Side-chain swaps in a minibinder against a DUF669 domain-containing protein

The target is a DUF669 domain-containing protein from Bacillota: MDNRGIDNGHELDWDGVIESDGEFIILPPDDYDFVVKGVSRSRFNGSEKMAACNQVTVDIAIDYNGQEVIIKHKLFLHSKVEGLLSAFFRGIGQKKKGEKLRMNWQLVPGSTGRCKIGTRTYNGNEYNDIKKFYPKDEMPVTQATPSYNPGQF

The starting binder is: DEDDELYDKFEDLLDDDGFIDEEKLKKYVYEDFDFLRKLLDYYFYSKLDEDEEYYEKQYDKYENLFNSYRDEYEKEQQ

Structure prediction before any mutation:
């Protein structure tokens, strides 16, 4: 067993045995560094509260004790919630406060940032919840926290 | 910037479980109704996933709670 507390994964065979359920790892509430692994475009069909609009799903990857935790985060392209879009783009360093930004989703995968993670309860189950993206233009100069391990509380 | 202020207040409103803190909602009762609706829209869109009905019910719950606090406040002003 390679037990340095880090598991970078390995390729599985076509008939490989799987055990892990992936997204069922609940992160302790805390701040985490993240990488955007992907962006998927789709359409929100609307509801009684909100009109139909385009949406994206952003795959937010966090390394937790050597295991990658993916949180799928939705952003809706609607003027009523432009501030949520702005917070995201400030969080990955593509926008500064007050700046106009022409969104370019092709530049988003591979972006990094820092976010606050909590939980939410839904149908009696707990899920990871991104509570905020920390804006890079207002972050302290020192962004590294080498002495802490996000998975150990 | 109004969007930045709204986002900051929305962020402050949420507890660690991602629910609106009802005591903080009461504190905001003296804001105008448009401000409340913007906060509820942020909540709904930030939490909306495949269960639209669940989050629509949460939206209605908080809107009713705010209206109750506002009715109480307005009666005290008479």
């Amino acid at each position: 067993m390679d037990n340095r507390g880090i598991d970078n994964g390995h390729e599985l065979d076509w008939d490989g045995v799987i055990e892990s359920d992936g997204e069922f790892i609940i992160l302790p509430p805390d701040d985490y560094d993240f990488v955007v692994k992907g962006v998927s475009r789709s359409r929100f069909n609307g509801s009684e509260k909100m009109a139909a609009c385009n949406q994206v799903t952003v795959d937010i990857a966090i390394d937790y004790n050597g295991q990658e935790v993916i949180i799928k985060h939705k952003l809706f392209l609607h003027s009523k919630v432009e501030g949520l879009l702005s917070a995201f783009f400030r969080g990955i360093g593509q926008k500064k406060k007050g700046e106009k930004l022409r969104m370019n989703w092709q530049l988003v995968p591979g972006s990094t940032g820092r976010c606050k993670i909590g939980t939410r309860t839904y149908n009696g189950n707990e899920y990871n919840d991104i509570k905020k993206f920390y804006p890079k233009d207002e972050m302290p100069v020192t962004q590294a926290t080498p002495s802490y391990n996000p998975g150990q509380f | 910037d109004e969007d930045d202020e709204l986002y900051d207040k929305f962020e402050d409103l949420l507890d660690d479980d991602g629910f609106i803190d009802e005591e903080k909602l009461k504190k905001y009762v003296y804001e105008d109704f448009d401000f409340l609706r913007k906060l509820l829209d942020y909540y709904f869109y930030s939490k909306l996933d495949e269960d639209e009905e669940y989050y629509e019910k949460q939206y209605d719950k908080y809107e009713n709670l705010f209206n109750s606090y506002r009715d109480e406040y307005e009666k005290e002003q008479q």

Every structure and every change in binding described here is computed, and none has been confirmed by measurement.

1. Which way does affinity move with the binder swaps Y7I, Y45W and L48K? Downward, the prediction says. In the starting design, binder Y7 rests against target L84 and A87, while binder Y45 and L48 share target F44 and F76. This candidate cannot be placed reliably, so its contacts are unknown. Lysine seems ill suited to an aromatic patch, but any of the swaps could be responsible.

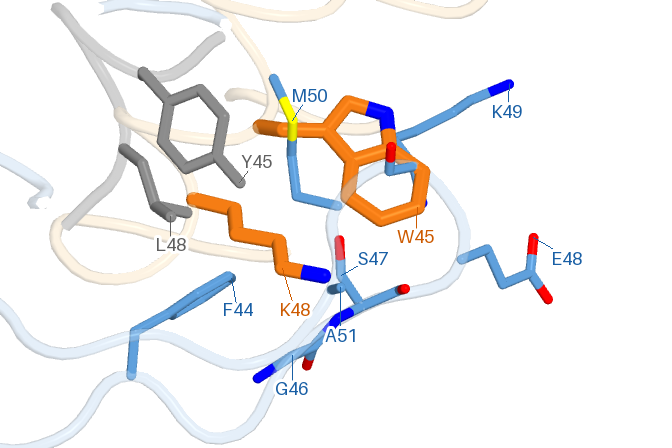
Y45W and L48K laid onto the earlier pose near target F44, K49 and M50, with old side chains gray, new ones orange and target residues blue. Only one of the repeated predictions is pictured each time, with dashes for its possible hydrogen bonds; the text follows the consensus of the predictions, so the two can differ.

2. Do D16E, D49E and Y59F weaken binding? Yes, predicted binding falls steeply. Originally, binder D16 and D49 form salt bridges with target K131 and R120, respectively, and binder Y59 lies against target K49. The swaps look mild, lengthening the acids and removing a hydroxyl, yet no trustworthy complex emerges to show what changes.

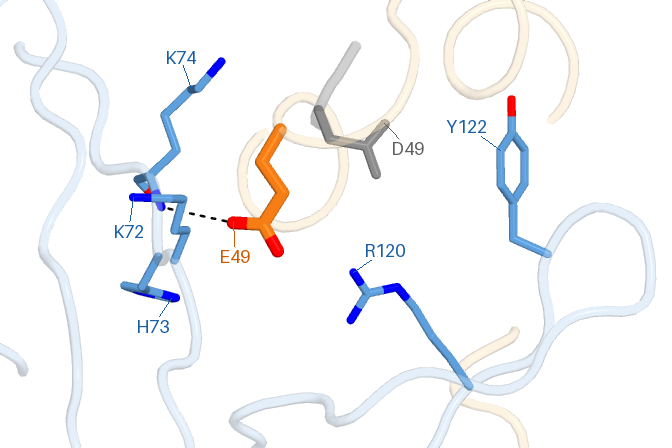
D49E, with target K72, K74, R120 and Y122.

3. Could you tell me whether D16E, Y42I and Y59E improve affinity? No, computed affinity drops sharply. Binder Y42 normally covers target V81, G83 and L84 and hydrogen-bonds to the G83 backbone. Isoleucine has neither the ring nor the hydroxyl for that job. With the binding mode uncertain and other swaps present, its share of the loss is unknown.

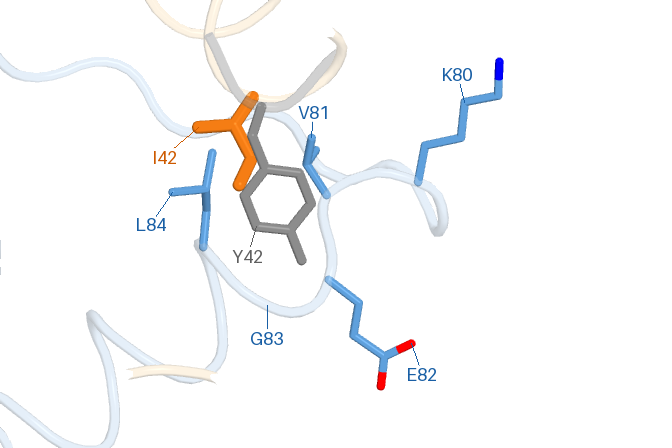
Y42I beside target V81, G83 and L84.

4. May I ask whether Y42F, E52N and Y54S are bad news for binding? Yes, very bad news in the model. The swaps remove the hydroxyl of binder Y42, shorten binder E52 beside target F44, and take away the binder Y54 ring that meets target Y122. These losses may add up, though there is no dependable structure to check.

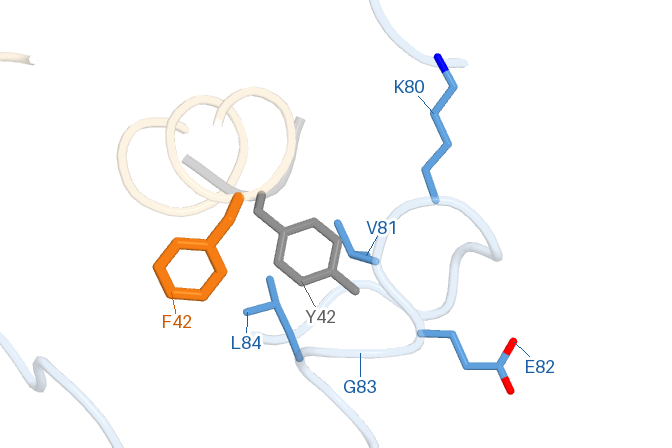
Y42F beside target V81, G83 and L84.

5. Where does affinity go with D49N alone? Nowhere; it is predicted to stay about level. The salt bridge from binder D49 to target R120 disappears, and the neutral amide only grazes target K72, K74 and R120. That bridge therefore seems dispensable in this setting. The starting design remains the current lead.

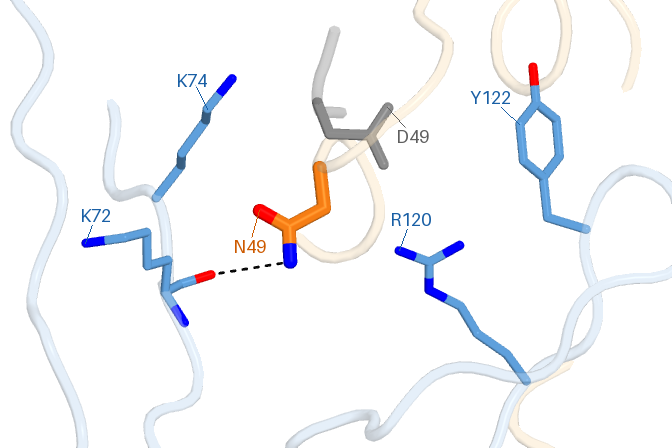
D49N among target K72, K74, R120 and Y122.

6. Does E56Y weaken binding? Yes, and the modelled loss is large. Binder E56 hydrogen-bonds to target S47 and the backbone of target E48, despite sitting near that residue's negative charge. Tyrosine removes the repulsion, but its bulk may fit poorly against this loop. That is an inference, since the candidate finds no convincing position on the target.

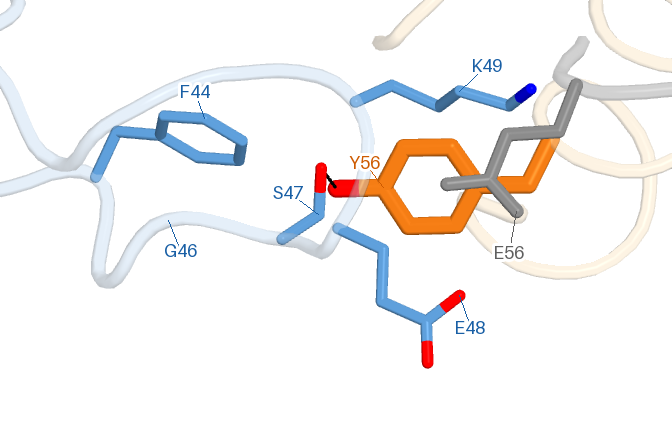
E56Y near target S47, E48 and K49.

7. Would you say D16R improves affinity? No, predicted affinity drops. Binder D16 sits in a loop, pairing its backbone with target T119 and its charge with target K131. Arginine would put a positive charge beside that lysine, a plausible cause of the loss, although the new arrangement is too uncertain to inspect.

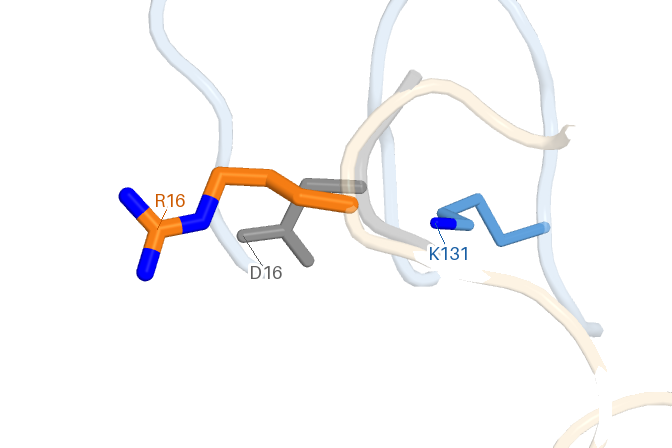
D16R laid onto the earlier pose, with target K131.

8. Are E11V, L14E and Y45F bad news for the binder? No, they are very good news for predicted binding. Binder V11 still touches target K132, without the former salt bridge. Binder E14 forms a salt bridge with target K131, which leucine hardly reached, though it also approaches the like charge of target D129. Binder F45 keeps the contacts with target F44, M50, F76 and V81, and this greasy patch may prefer a ring with no hydroxyl to bury. The credit cannot be divided, and all three swaps carry forward into the current lead.

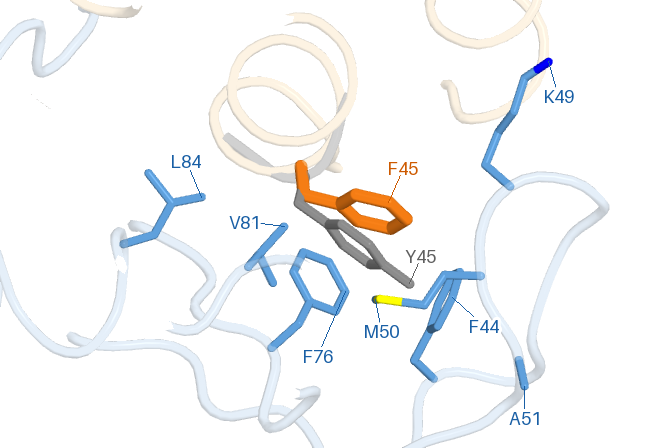
Y45F against target F44, M50, F76 and V81.

9. In which direction does E56S move affinity? Neither; computed affinity holds roughly steady. In the current lead, binder E56 only brushes target S47 and E48, and serine makes a hydrogen bond to target K49 instead. Set beside the tyrosine result, this suggests that fit matters more here than charge. The swap is not kept.

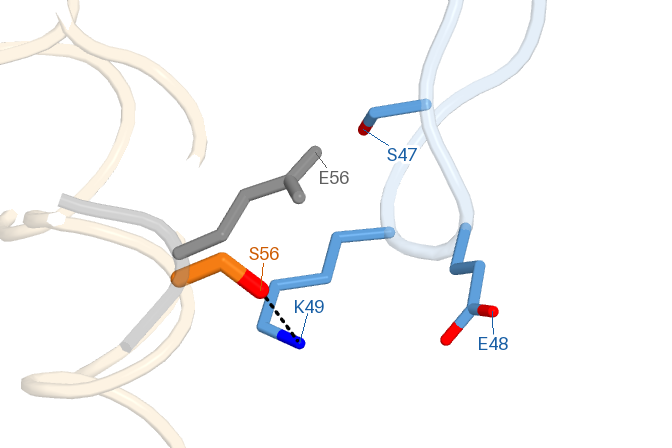
E56S beside target S47, E48 and K49.

10. Do D16S, D41E and F45W weaken binding? Yes, according to the prediction. Binder residue 16 skims target T119 before and after, and binder E41 preserves a salt bridge with target K80. Binder W45 keeps the phenylalanine's partners and also reaches target C53 and H78. The contacts do not explain the decline, but they show that touching more of the target is no guarantee of improvement.

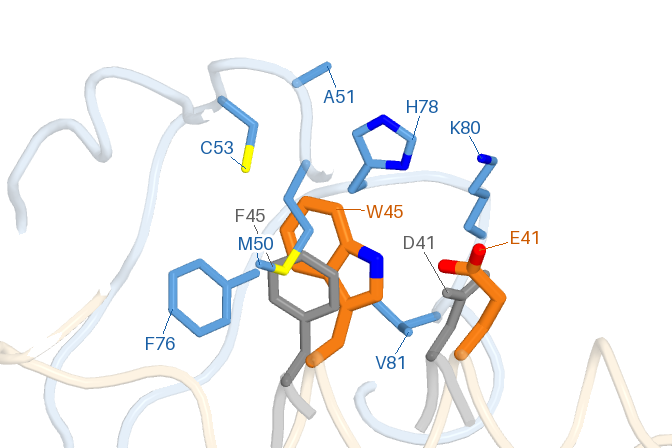
F45W and D41E, with target M50, C53, F76, H78 and K80.

11. Can you tell me whether Y55A improves affinity? Yes, predicted affinity improves. Binder Y55, in the fourth helix, leans on target R120 and hydrogen-bonds to it, whereas alanine makes no lasting contact. Elsewhere, binder D41 settles against target M50 and K80, and binder F44 meets target F44, while binder E14 and K47 lose salt bridges. Removing the ring may let the third helix seat better. Y55A joins the current lead.

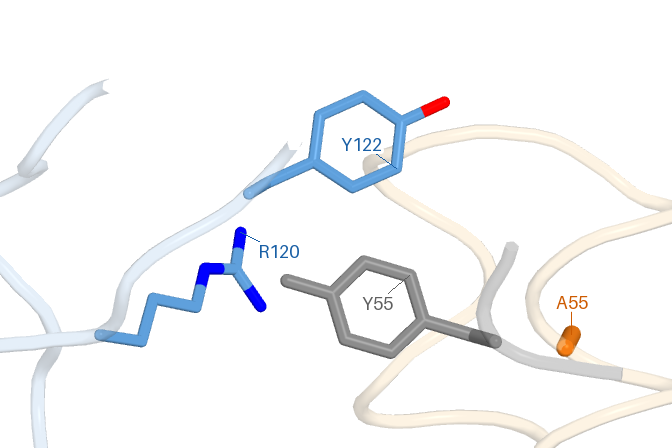
Y55A near target R120 and Y122.

12. Might V11D, D17E and F45Y be bad news? Yes, modelled binding suffers greatly. Binder D11 gains a salt bridge with target K132, and binder residue 17 stays at the fringe of the interface. Binder Y45, with its hydroxyl restored, loses touch with target F44, as does binder F44. Poorer nonpolar packing may outweigh the new charge pair, though no swap is tested separately.

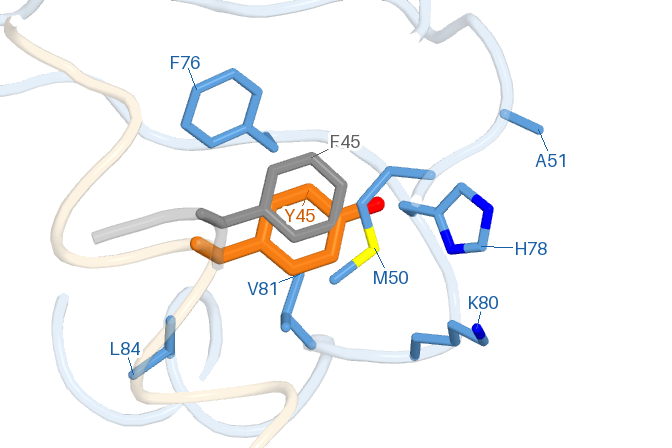
F45Y among target M50, F76, H78 and V81.

13. Which way does affinity shift with K57E? It stays about where it was in the prediction. Neither lysine nor glutamate at this position on the binder's fourth helix keeps hold of the target, which probably explains why reversing the charge matters so little. The current lead is unchanged.

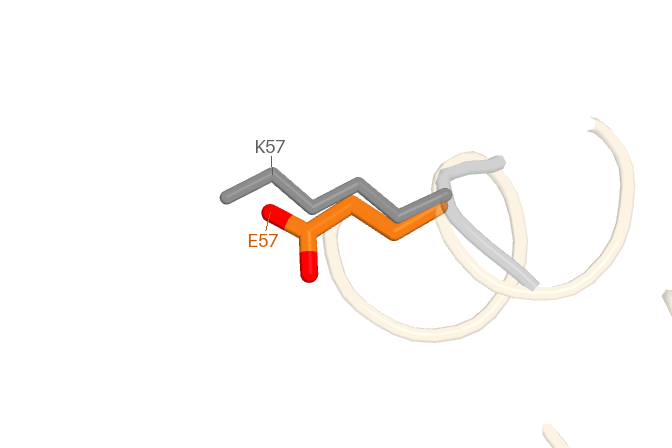
K57E, with no target residue close enough to draw.

14. Does D15L weaken binding? Yes, it is predicted to. Aspartate and leucine alike make only glancing contact with target K131, so the local contacts offer little explanation. Farther away, binder F44 parts from target F44, and binder E56 loses its hydrogen bond to the target E48 backbone. Perhaps leucine alters the binder's loop and how the whole protein sits.

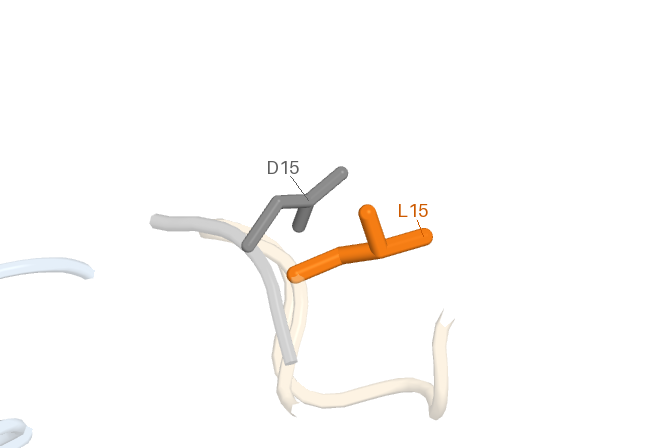
D15L, with no target residue near enough to be shown.

15. Could you say whether V11I, D17K and F45Y improve affinity? No, computed affinity falls a long way. Binder I11 scarcely meets target K132, where valine rested, and binder K17 brings a positive charge near target K131. Binder Y45 and F44 again lose target F44. The repetition casts suspicion on the hydroxyl, but binder positions 11 and 17 change on both occasions too.

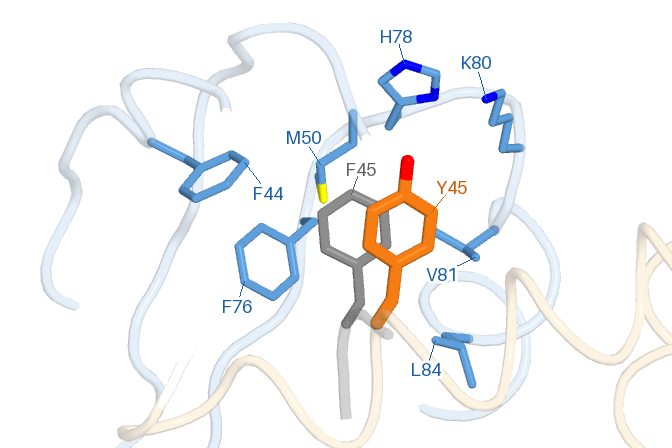
F45Y, with target F44, M50, F76 and V81.

16. May I ask whether F44Y, E50M and D51S spell trouble? Yes, predicted binding is weaker. Binder Y44 gains a hydrogen bond to target S47 but gives up contact with target F44. Binder M50 still lies along target R120 and Y122, without glutamate's salt bridge to R120, and binder S51 retains the hydrogen bond to target Y122. The lost aromatic contact or the lost charge could each contribute.

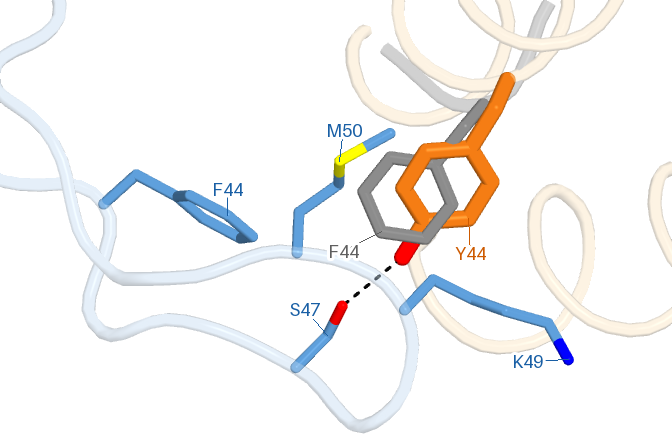
Binder F44Y near target F44, S47, K49 and M50.

17. Where does Y59F alone take affinity? Sharply downward, in the model. Either ring lies against target K49, so the direct contact does not explain the drop. Elsewhere, binder D16 and E56 lose hydrogen bonds to the backbones of target T119 and E48, respectively. The hydroxyl appears to matter, and its removal may also have hurt the second candidate.

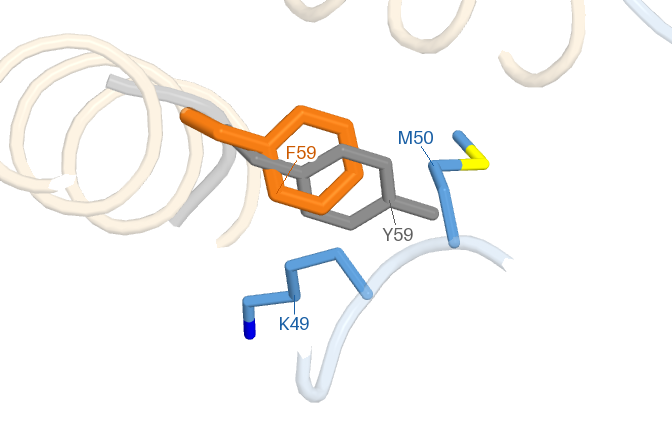
Y59F beside target K49 and M50.

18. Does L48A weaken binding? Yes, by a wide predicted margin. Binder L48, on the third helix, nestles against target F44 and F76, which alanine can hardly reach. The shorter side chain probably leaves a gap in the hydrophobic packing, and new polar contacts from binder E14, D16 and D17 do not make up for it.

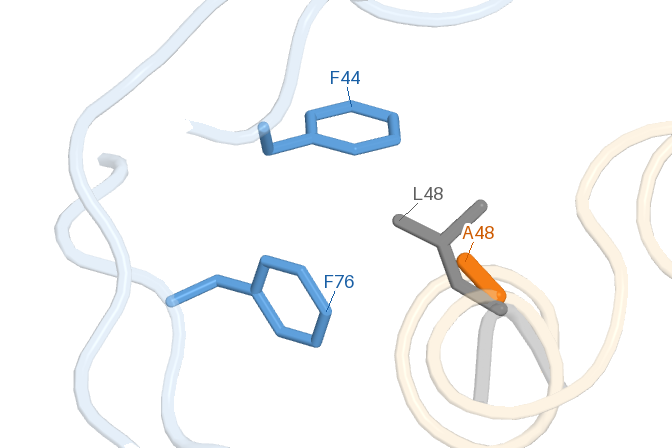
L48A facing target F44 and F76.

The best design overall is the eleventh candidate, which carries E11V, L14E, Y45F and Y55A. It is predicted to bind far better than the starting design, and its interface is modelled with confidence.

Its sequence is: DEDDELYDKFVDLEDDDGFIDEEKLKKYVYEDFDFLRKLLDYYFFSKLDEDEEYAEKQYDKYENLFNSYRDEYEKEQQ

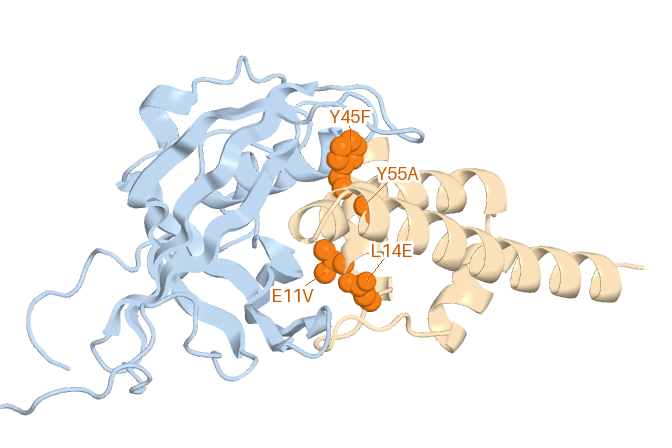
The whole final complex, with the target pale blue, the binder pale orange and the side chains changed by E11V, L14E, Y45F and Y55A as orange spheres.

What, then, does this target want from a binder? The predictions favor close nonpolar packing against target F44, M50, F76 and V81, supplied by F44, F45 and L48 on the binder's third helix. Leucine at 48 is supported by a single swap, while the case for both phenylalanines rests on combined swaps. Next to this patch, binder Y7 and Y42 cover the target helix around G83 and L84, and the candidates that replace them, always alongside other changes, fare worse.

Around that core, the predictions favor tyrosine at binder 59 beside target K49, and aspartates at binder 15 and 16, with the backbone of D16 paired to target T119. Binder acids D4, D49, E50 and D60 meet the target's lysines and arginines, although an individual salt bridge can be expendable. Alanine serves better than tyrosine at binder 55, and either glutamate or serine will do at 56.

On the binder, the predictions argue against shrinking L48, removing the hydroxyl of Y59, or placing tyrosine at 56, leucine at 15 or arginine at 16. With less certainty, they also discourage tyrosine at 44 and tyrosine or tryptophan at 45, where plain phenylalanine appears the best match for the target's hydrophobic surface.